# An antibody Fv against a YCII-related domain-containing protein

The target is a YCII-related domain-containing protein: MFIVTVTYTAPLEDVEPLRPAHGDWLKQQIARRTLLVAGRQKALTGGVYLAPQMPVEDLGRLLATDPYVVGGVADHTVTEFTPHLVVPGLEALTVYE

The starting Fv, with heavy (HC) and light (LC) chains each numbered sequentially: VH: QVQLQESGPGLVKPSETLSLTCTVSGFTGRFYDDHWVRQAPGKGLEWLGVIMTGEPPLYNTPFTSRLTISVDTSKNQFSLKLSSVTAADTAVYYCARDAGPDSYHWGQGTLVTVSS VL: EIVLTQSPDFQSVTPKEKVTITCRASQSVAEALHWYQQKPDQSPKLLIKHATSLMSGIPSRFSGSGSGTDFTLTINSLEAEDAATYYCQQSFYSPYTFGQGTKLEIK

This is the structural model for those sequences.
């Protein structure tokens, strides 16, 4: 799985015009299950996504279509991890092999 | 079935406030964007603004000083108020909800006439 | 503000012919361009979302293509019921904008 950290690289006033397109992009990814969770950082410095296991190149291509990246107002950083422990009900997140 | 219905006065006097409510039925999602769009008689479509789940509204530039969009999630409703109206604000007003790739629904529209 | 320019403004077409409507954006809107059909006295109906994605319940004779600044709506075999005004709309930058519309009539 991947944690994607989104960091704004522009003032919030430059991010705001892209917010509706970004929200629409997130709804598409949630519907397609290419992202599992998306949220805004509490400090309003960006966002965080949780992505399922996929080839890292495919994630990179997906993230490049994010309107915040296309519009030049945010960057992504990616951390890959293996979910070994989950609460009951989230066992589908444990991907081994 | 998801249905959207605009309601409010069909006639508003100049300088007063146009007020409309959109009631949404048959919808069970938690994340959506609520839009207002208008169309003056014989003219094209004009986007007025949007309110997204958990976010402040965004307005089209000419309307930022006159337009208020609000939501009441407990009633599954969202509203439009446009202050200081003139005859140029006479239009059919549409509400719409975008909830994802295959969930985009429009109301039937309501004509609002601004006249003395 | 992003200006969307449609071509043509008006077209009279014979049933079963192929129809092409274009939309040009004044700057890139990536794939955030959508196509609507509006019949007289009706609300707009979303046909195609994100340049190419056909909405559920829309006939397969409709298709969309393009990205960036140049987009096309195609009706492969026009039906009489397709007589309407067609709009493109961008949702990449607020404020959202619509094209001026393309009116199709049946000969």

All structures and binding effects here are computed rather than measured, and the predictions may be mistaken.

## CDR-H2 and CDR-L3

The first design, HC L58K in CDR-H2, ranks worse than the start. A hydrophobic side chain becomes a positively charged one, but neither Fv can be placed reliably on the target, so contacts cannot explain the difference. Leucine stays.

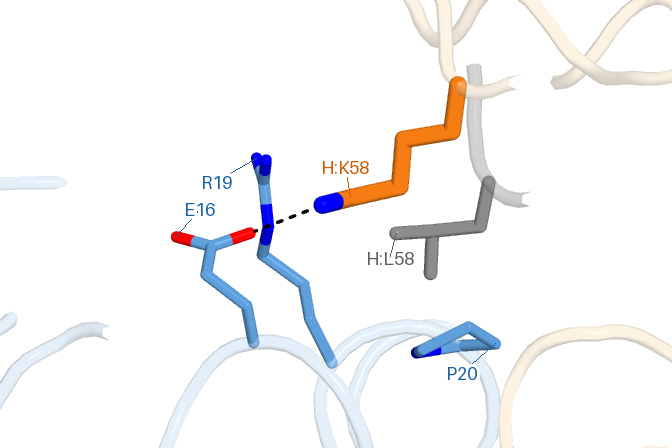
HC L58K with target Glu16, Arg19 and Pro20, showing the old side chain in gray, the new one in orange and target residues in blue. In every panel, a dashed line is a polar contact in that particular model; the text counts only contacts that most of the models share.

LC S94T, in CDR-L3, scores above the start and becomes the best design so far. The Fv now adopts a defined pose, with LC Thr94 resting on target Pro20 and its backbone hydrogen-bonded to that of target Pro17. Serine has the same backbone atoms, so threonine's β-branch may help by steadying the loop.

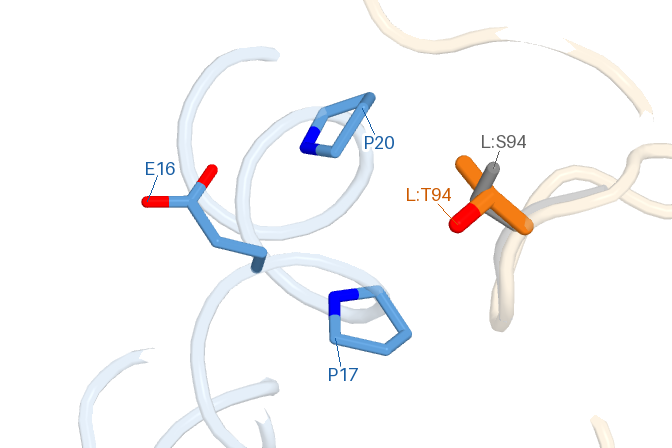
LC S94T with target Glu16, Pro17 and Pro20.

At the same position, LC T94I ranks about level. Isoleucine preserves the backbone hydrogen bond and lies against target Pro17 as well as Pro20. Both residues are β-branched, which suggests that shape matters more here than the hydroxyl. Threonine is retained.

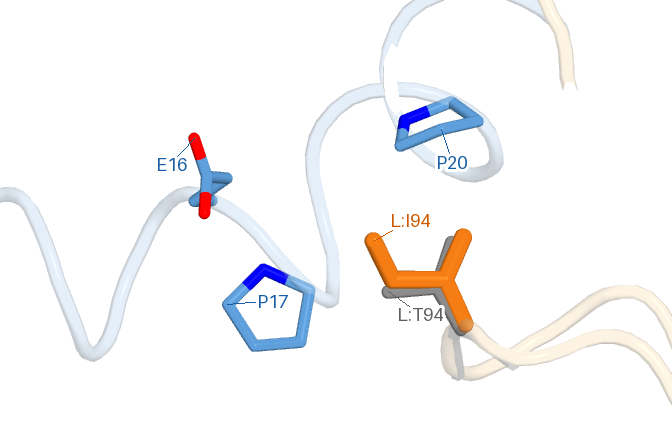
LC T94I with target Glu16, Pro17 and Pro20.

HC M52E, in CDR-H2, outperforms the best design so far by a wide margin in silico and is carried forward. Like methionine, glutamate fits against target Arg19 and Pro20, but it adds a salt bridge to the arginine. That pairing plausibly helps settle the interface in this background, even though LC Tyr96 loses its packing against target Pro20.

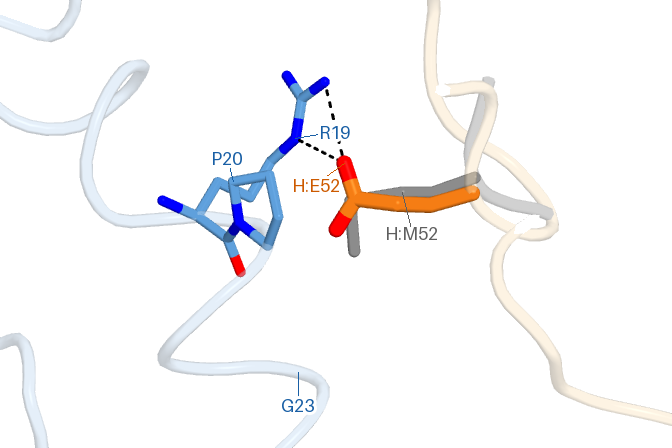
HC M52E with target Arg19, Pro20 and Gly23.

With LC F92H in CDR-L3, the design is predicted to bind far worse. Phenylalanine sits on a nonpolar patch formed by target Leu18, Pro67 and Val70, whereas histidine only grazes target Leu18, Ala21 and Val70. The smaller, more polar ring probably covers this patch poorly, and phenylalanine stays.

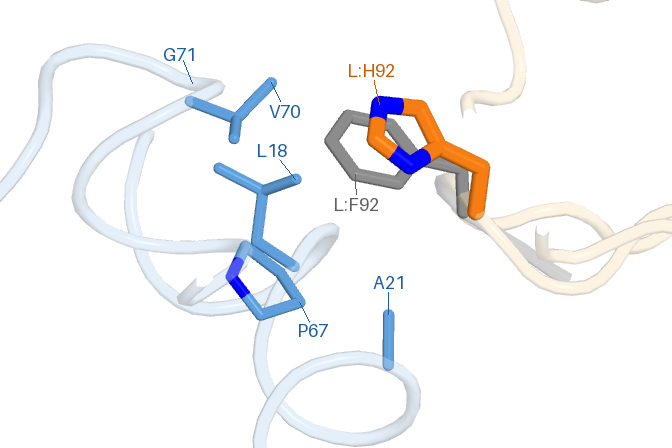
LC F92H with target Leu18, Ala21, Pro67, Val70 and Gly71.

## CDR-L1 and the heavy-chain loops

LC A32Y, in CDR-L1, ranks better and joins the best design so far. Alanine makes no lasting contact, while tyrosine reaches target Asp24 and Pro67. LC His50 also gains packing against Asp24. The large ring appears to fill space that alanine leaves open.

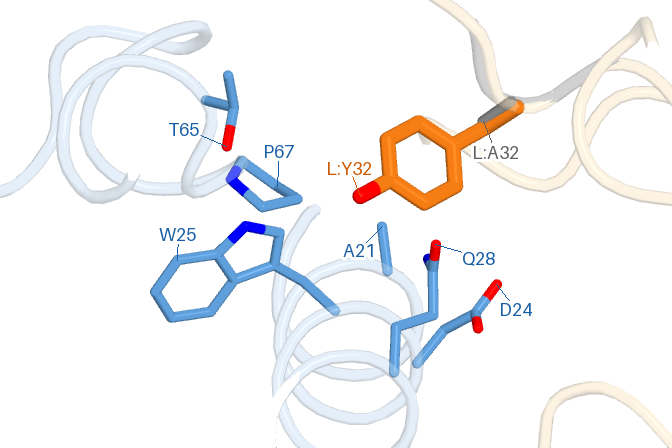
LC A32Y with target Ala21, Asp24, Trp25, Gln28, Thr65 and Pro67.

HC E52G leaves the ranking about unchanged. Glycine gives up the salt bridge and the packing, merely brushing target Arg19, and the backbone hydrogen bond from HC Pro56 to that arginine disappears too. The contacts do not explain why this costs so little; perhaps the interface depends less on this position once LC Tyr32 is present. Glutamate is kept.

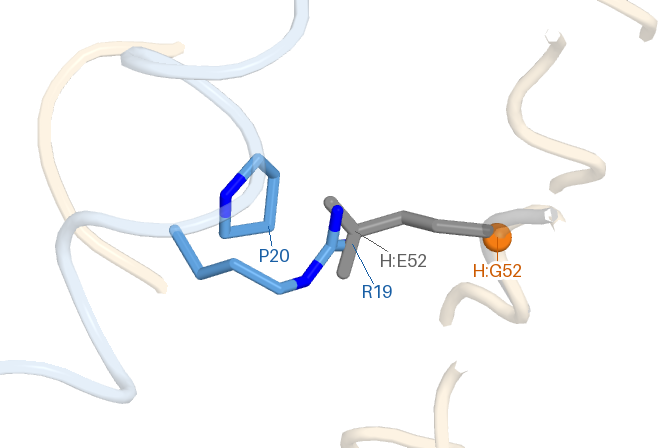
HC E52G with target Arg19 and Pro20.

In CDR-H3, HC G100H scores far below the best design so far. Glycine only skims target Lys27, yet with histidine the complex has no dependable pose. There may be no room for a ring, or the loop may need a backbone shape that glycine adopts most easily. Glycine remains.

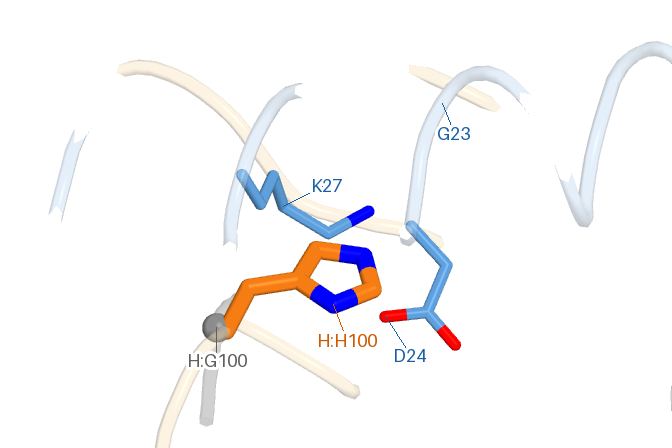
HC G100H laid onto the earlier design's pose, with target Gly23, Asp24 and Lys27.

LC Y32F ranks far worse, so tyrosine stays. Tyrosine lies against target Asp24 and Pro67, and without its hydroxyl the Fv can no longer be positioned with confidence. Since alanine supports a pose here, the hydroxyl is not essential in itself. A large ring may need a polar tip to sit beside the aspartate, though the contacts do not establish this.

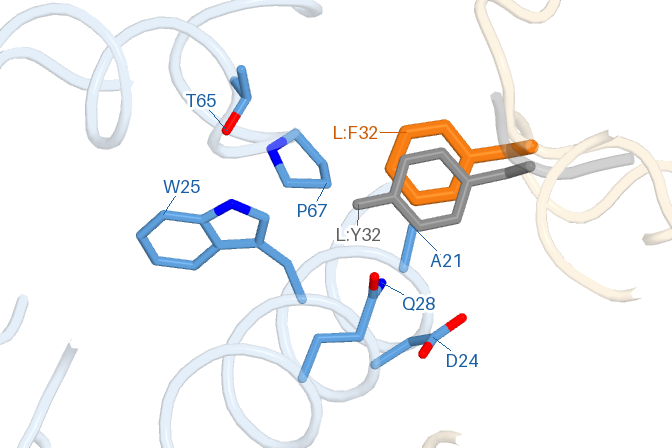
LC Y32F laid onto the earlier design's pose, with target Ala21, Asp24, Trp25, Gln28, Thr65 and Pro67.

## CDR-L2 and CDR-H2

The CDR-L2 substitution LC H50N underperforms heavily in silico and is dropped. Histidine both packs against and hydrogen-bonds to target Asp24 and Gln28, a helical turn apart, whereas the asparagine design has no clear binding mode. Asparagine can form hydrogen bonds too, but probably lacks the reach and ring surface to span this pair.

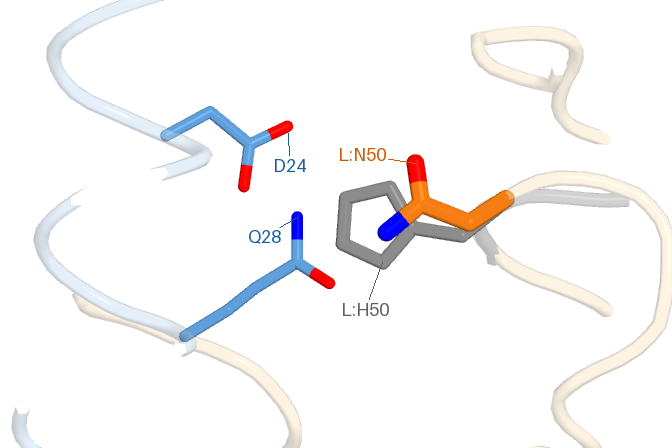
LC H50N laid onto the earlier design's pose, with target Asp24 and Gln28.

HC E55D, in CDR-H2, scores on a par with the best design so far. Although shorter, aspartate keeps the packing against target Arg19 and the salt bridges to target Arg19 and Arg40. The flexible arginines can presumably meet either acid. Glutamate stays.

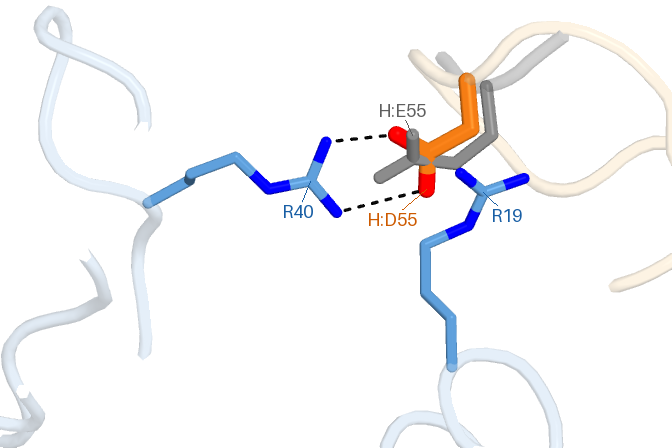
HC E55D with target Arg19 and Arg40.

HC E55Y ranks about the same as well. The salt bridges vanish, and tyrosine instead lies against target Arg19 and Arg40. Aromatic rings often pair well with arginine, so packing may compensate for charge, or the position may simply contribute little. The substitution is not adopted.

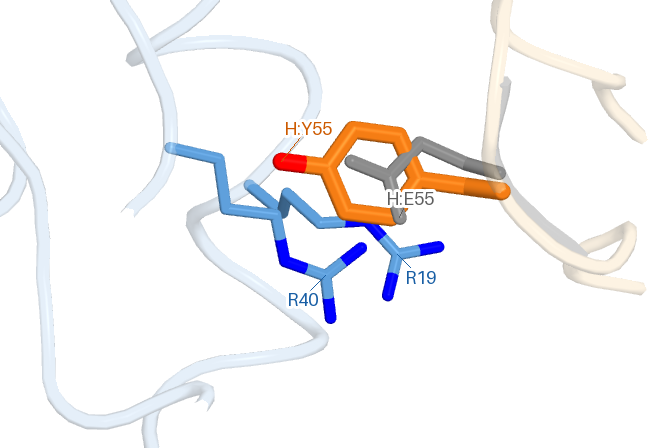
HC E55Y with target Arg19 and Arg40.

HC E52M restores the starting residue and is predicted to bind about equally well. Methionine still contacts target Arg19 and Pro20, without the salt bridge. Together with the glycine result, this suggests that glutamate's large earlier benefit depends on the background, which now differs by LC Tyr32. Glutamate is retained.

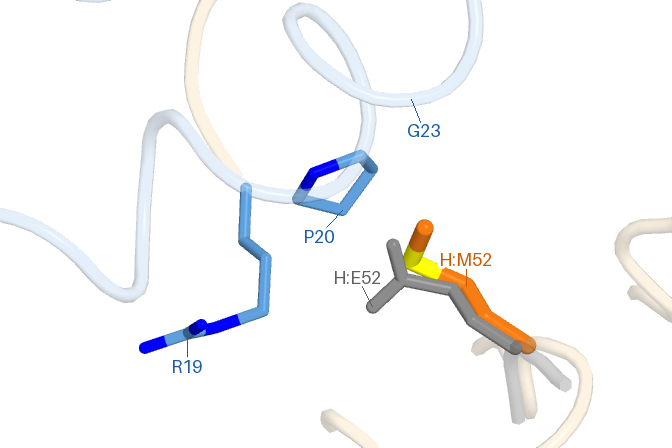
HC E52M with target Arg19, Pro20 and Gly23.

## The light-chain loops and CDR-H3

LC Y96H, in CDR-L3, scores above the best design so far and is carried forward. Tyrosine, which in this background again rests on target Pro20, gives way to a histidine that hardly reaches it. Reduced contact does not explain the gain, although a smaller ring might let neighboring residues settle more comfortably.

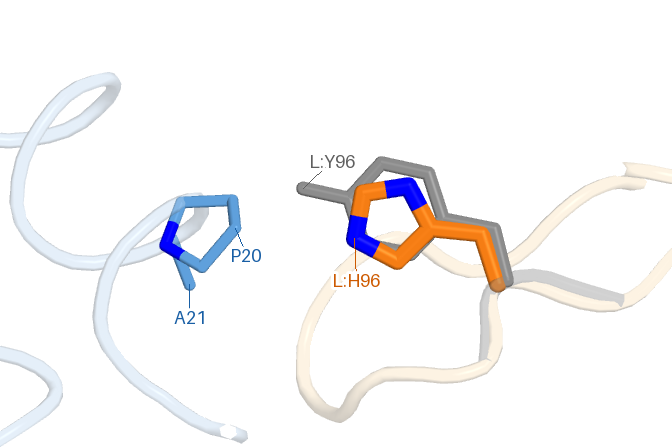
LC Y96H with target Pro20 and Ala21.

With HC P101F in CDR-H3, the design ranks far worse. Proline nestles against target Gln28 and Ala31, while phenylalanine leaves the placement of the Fv uncertain. Added bulk against the helix, loss of proline's backbone restraint, or both could be responsible. Proline stays.

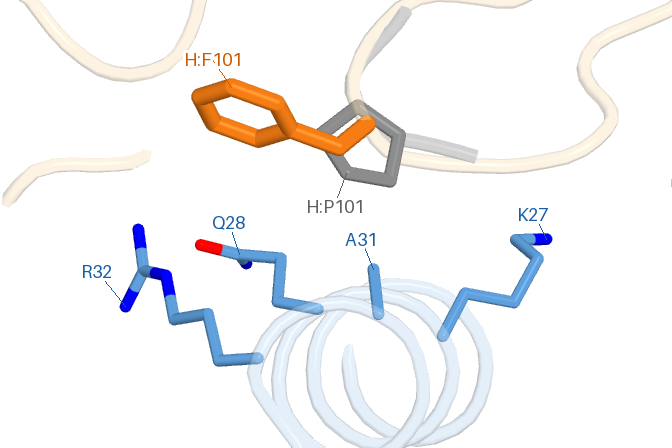
HC P101F laid onto the earlier design's pose, with target Lys27, Gln28, Ala31 and Arg32.

LC A30D, in CDR-L1, makes no clear difference to the ranking. Alanine has only glancing contact with target Val70, and aspartate meets it more fully. A carboxylate against a nonpolar side chain probably offers little net benefit, and alanine is kept.

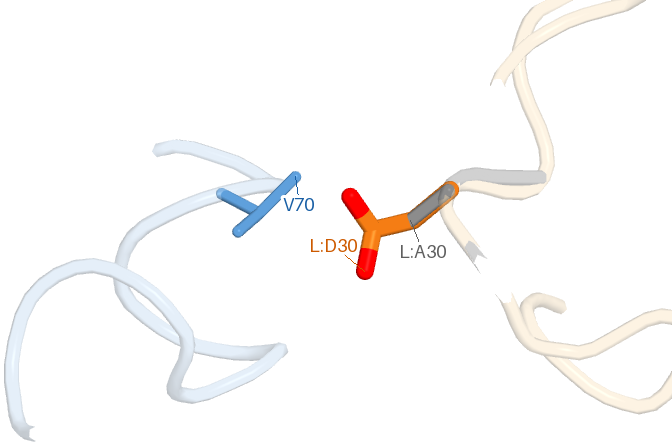
LC A30D with target Val70.

LC H50N, now in the presence of LC His96, again scores far below the best design so far. This time a pose is obtained, but the hydrogen bonds and packing with target Asp24 and Gln28 are gone, and asparagine makes no persistent contact. LC Tyr32 also loses its packing against Asp24, suggesting that the two rings support each other there. LC His50 stays.

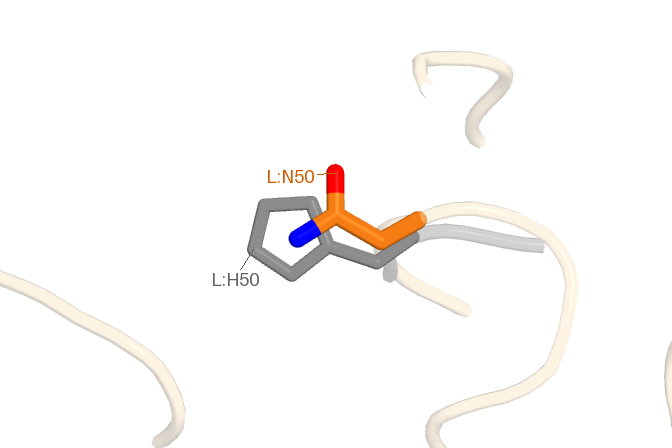
LC H50N with the old binder laid onto the new pose and no target residue near enough to draw.

## The interface as a whole

The best design overall combines HC M52E with LC A32Y/S94T/Y96H. It ranks far better than the start, and its interface is predicted with confidence.

Its sequence is: VH: QVQLQESGPGLVKPSETLSLTCTVSGFTGRFYDDHWVRQAPGKGLEWLGVIETGEPPLYNTPFTSRLTISVDTSKNQFSLKLSSVTAADTAVYYCARDAGPDSYHWGQGTLVTVSS VL: EIVLTQSPDFQSVTPKEKVTITCRASQSVAEYLHWYQQKPDQSPKLLIKHATSLMSGIPSRFSGSGSGTDFTLTINSLEAEDAATYYCQQSFYTPHTFGQGTKLEIK

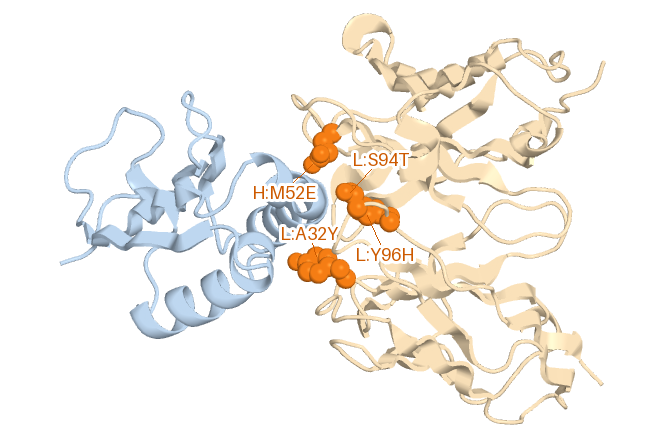
The final complex, with the target in pale blue, the binder in pale orange and the side chains that differ from the start as orange spheres.

Against this largely helical site, the predictions favor a specific set of light-chain rings: hydrophobic LC Phe92 on target Leu18, Pro67 and Val70, hydrogen-bonding LC His50 across target Asp24 and Gln28, and LC Tyr32 against target Asp24 and Pro67. They also favor a β-branched residue at LC 94, beside target Pro17 and Pro20, and histidine over tyrosine at LC 96. In CDR-H3, they prefer compact HC Gly100 and Pro101.

Around target Arg19 and Arg40, the predictions are more permissive. Acids at HC 52 and 55 form salt bridges, but once LC Tyr32 is present, either can individually give way to the neutral residues tried.

The changes they disfavor are bulky rings at HC 100 or 101 and seemingly conservative swaps of the light-chain rings at 32, 50 and 92. Lysine at HC 58 also ranks worse, although it is tested only in the starting design; the final model places leucine there against target Glu16, Arg19 and Pro20.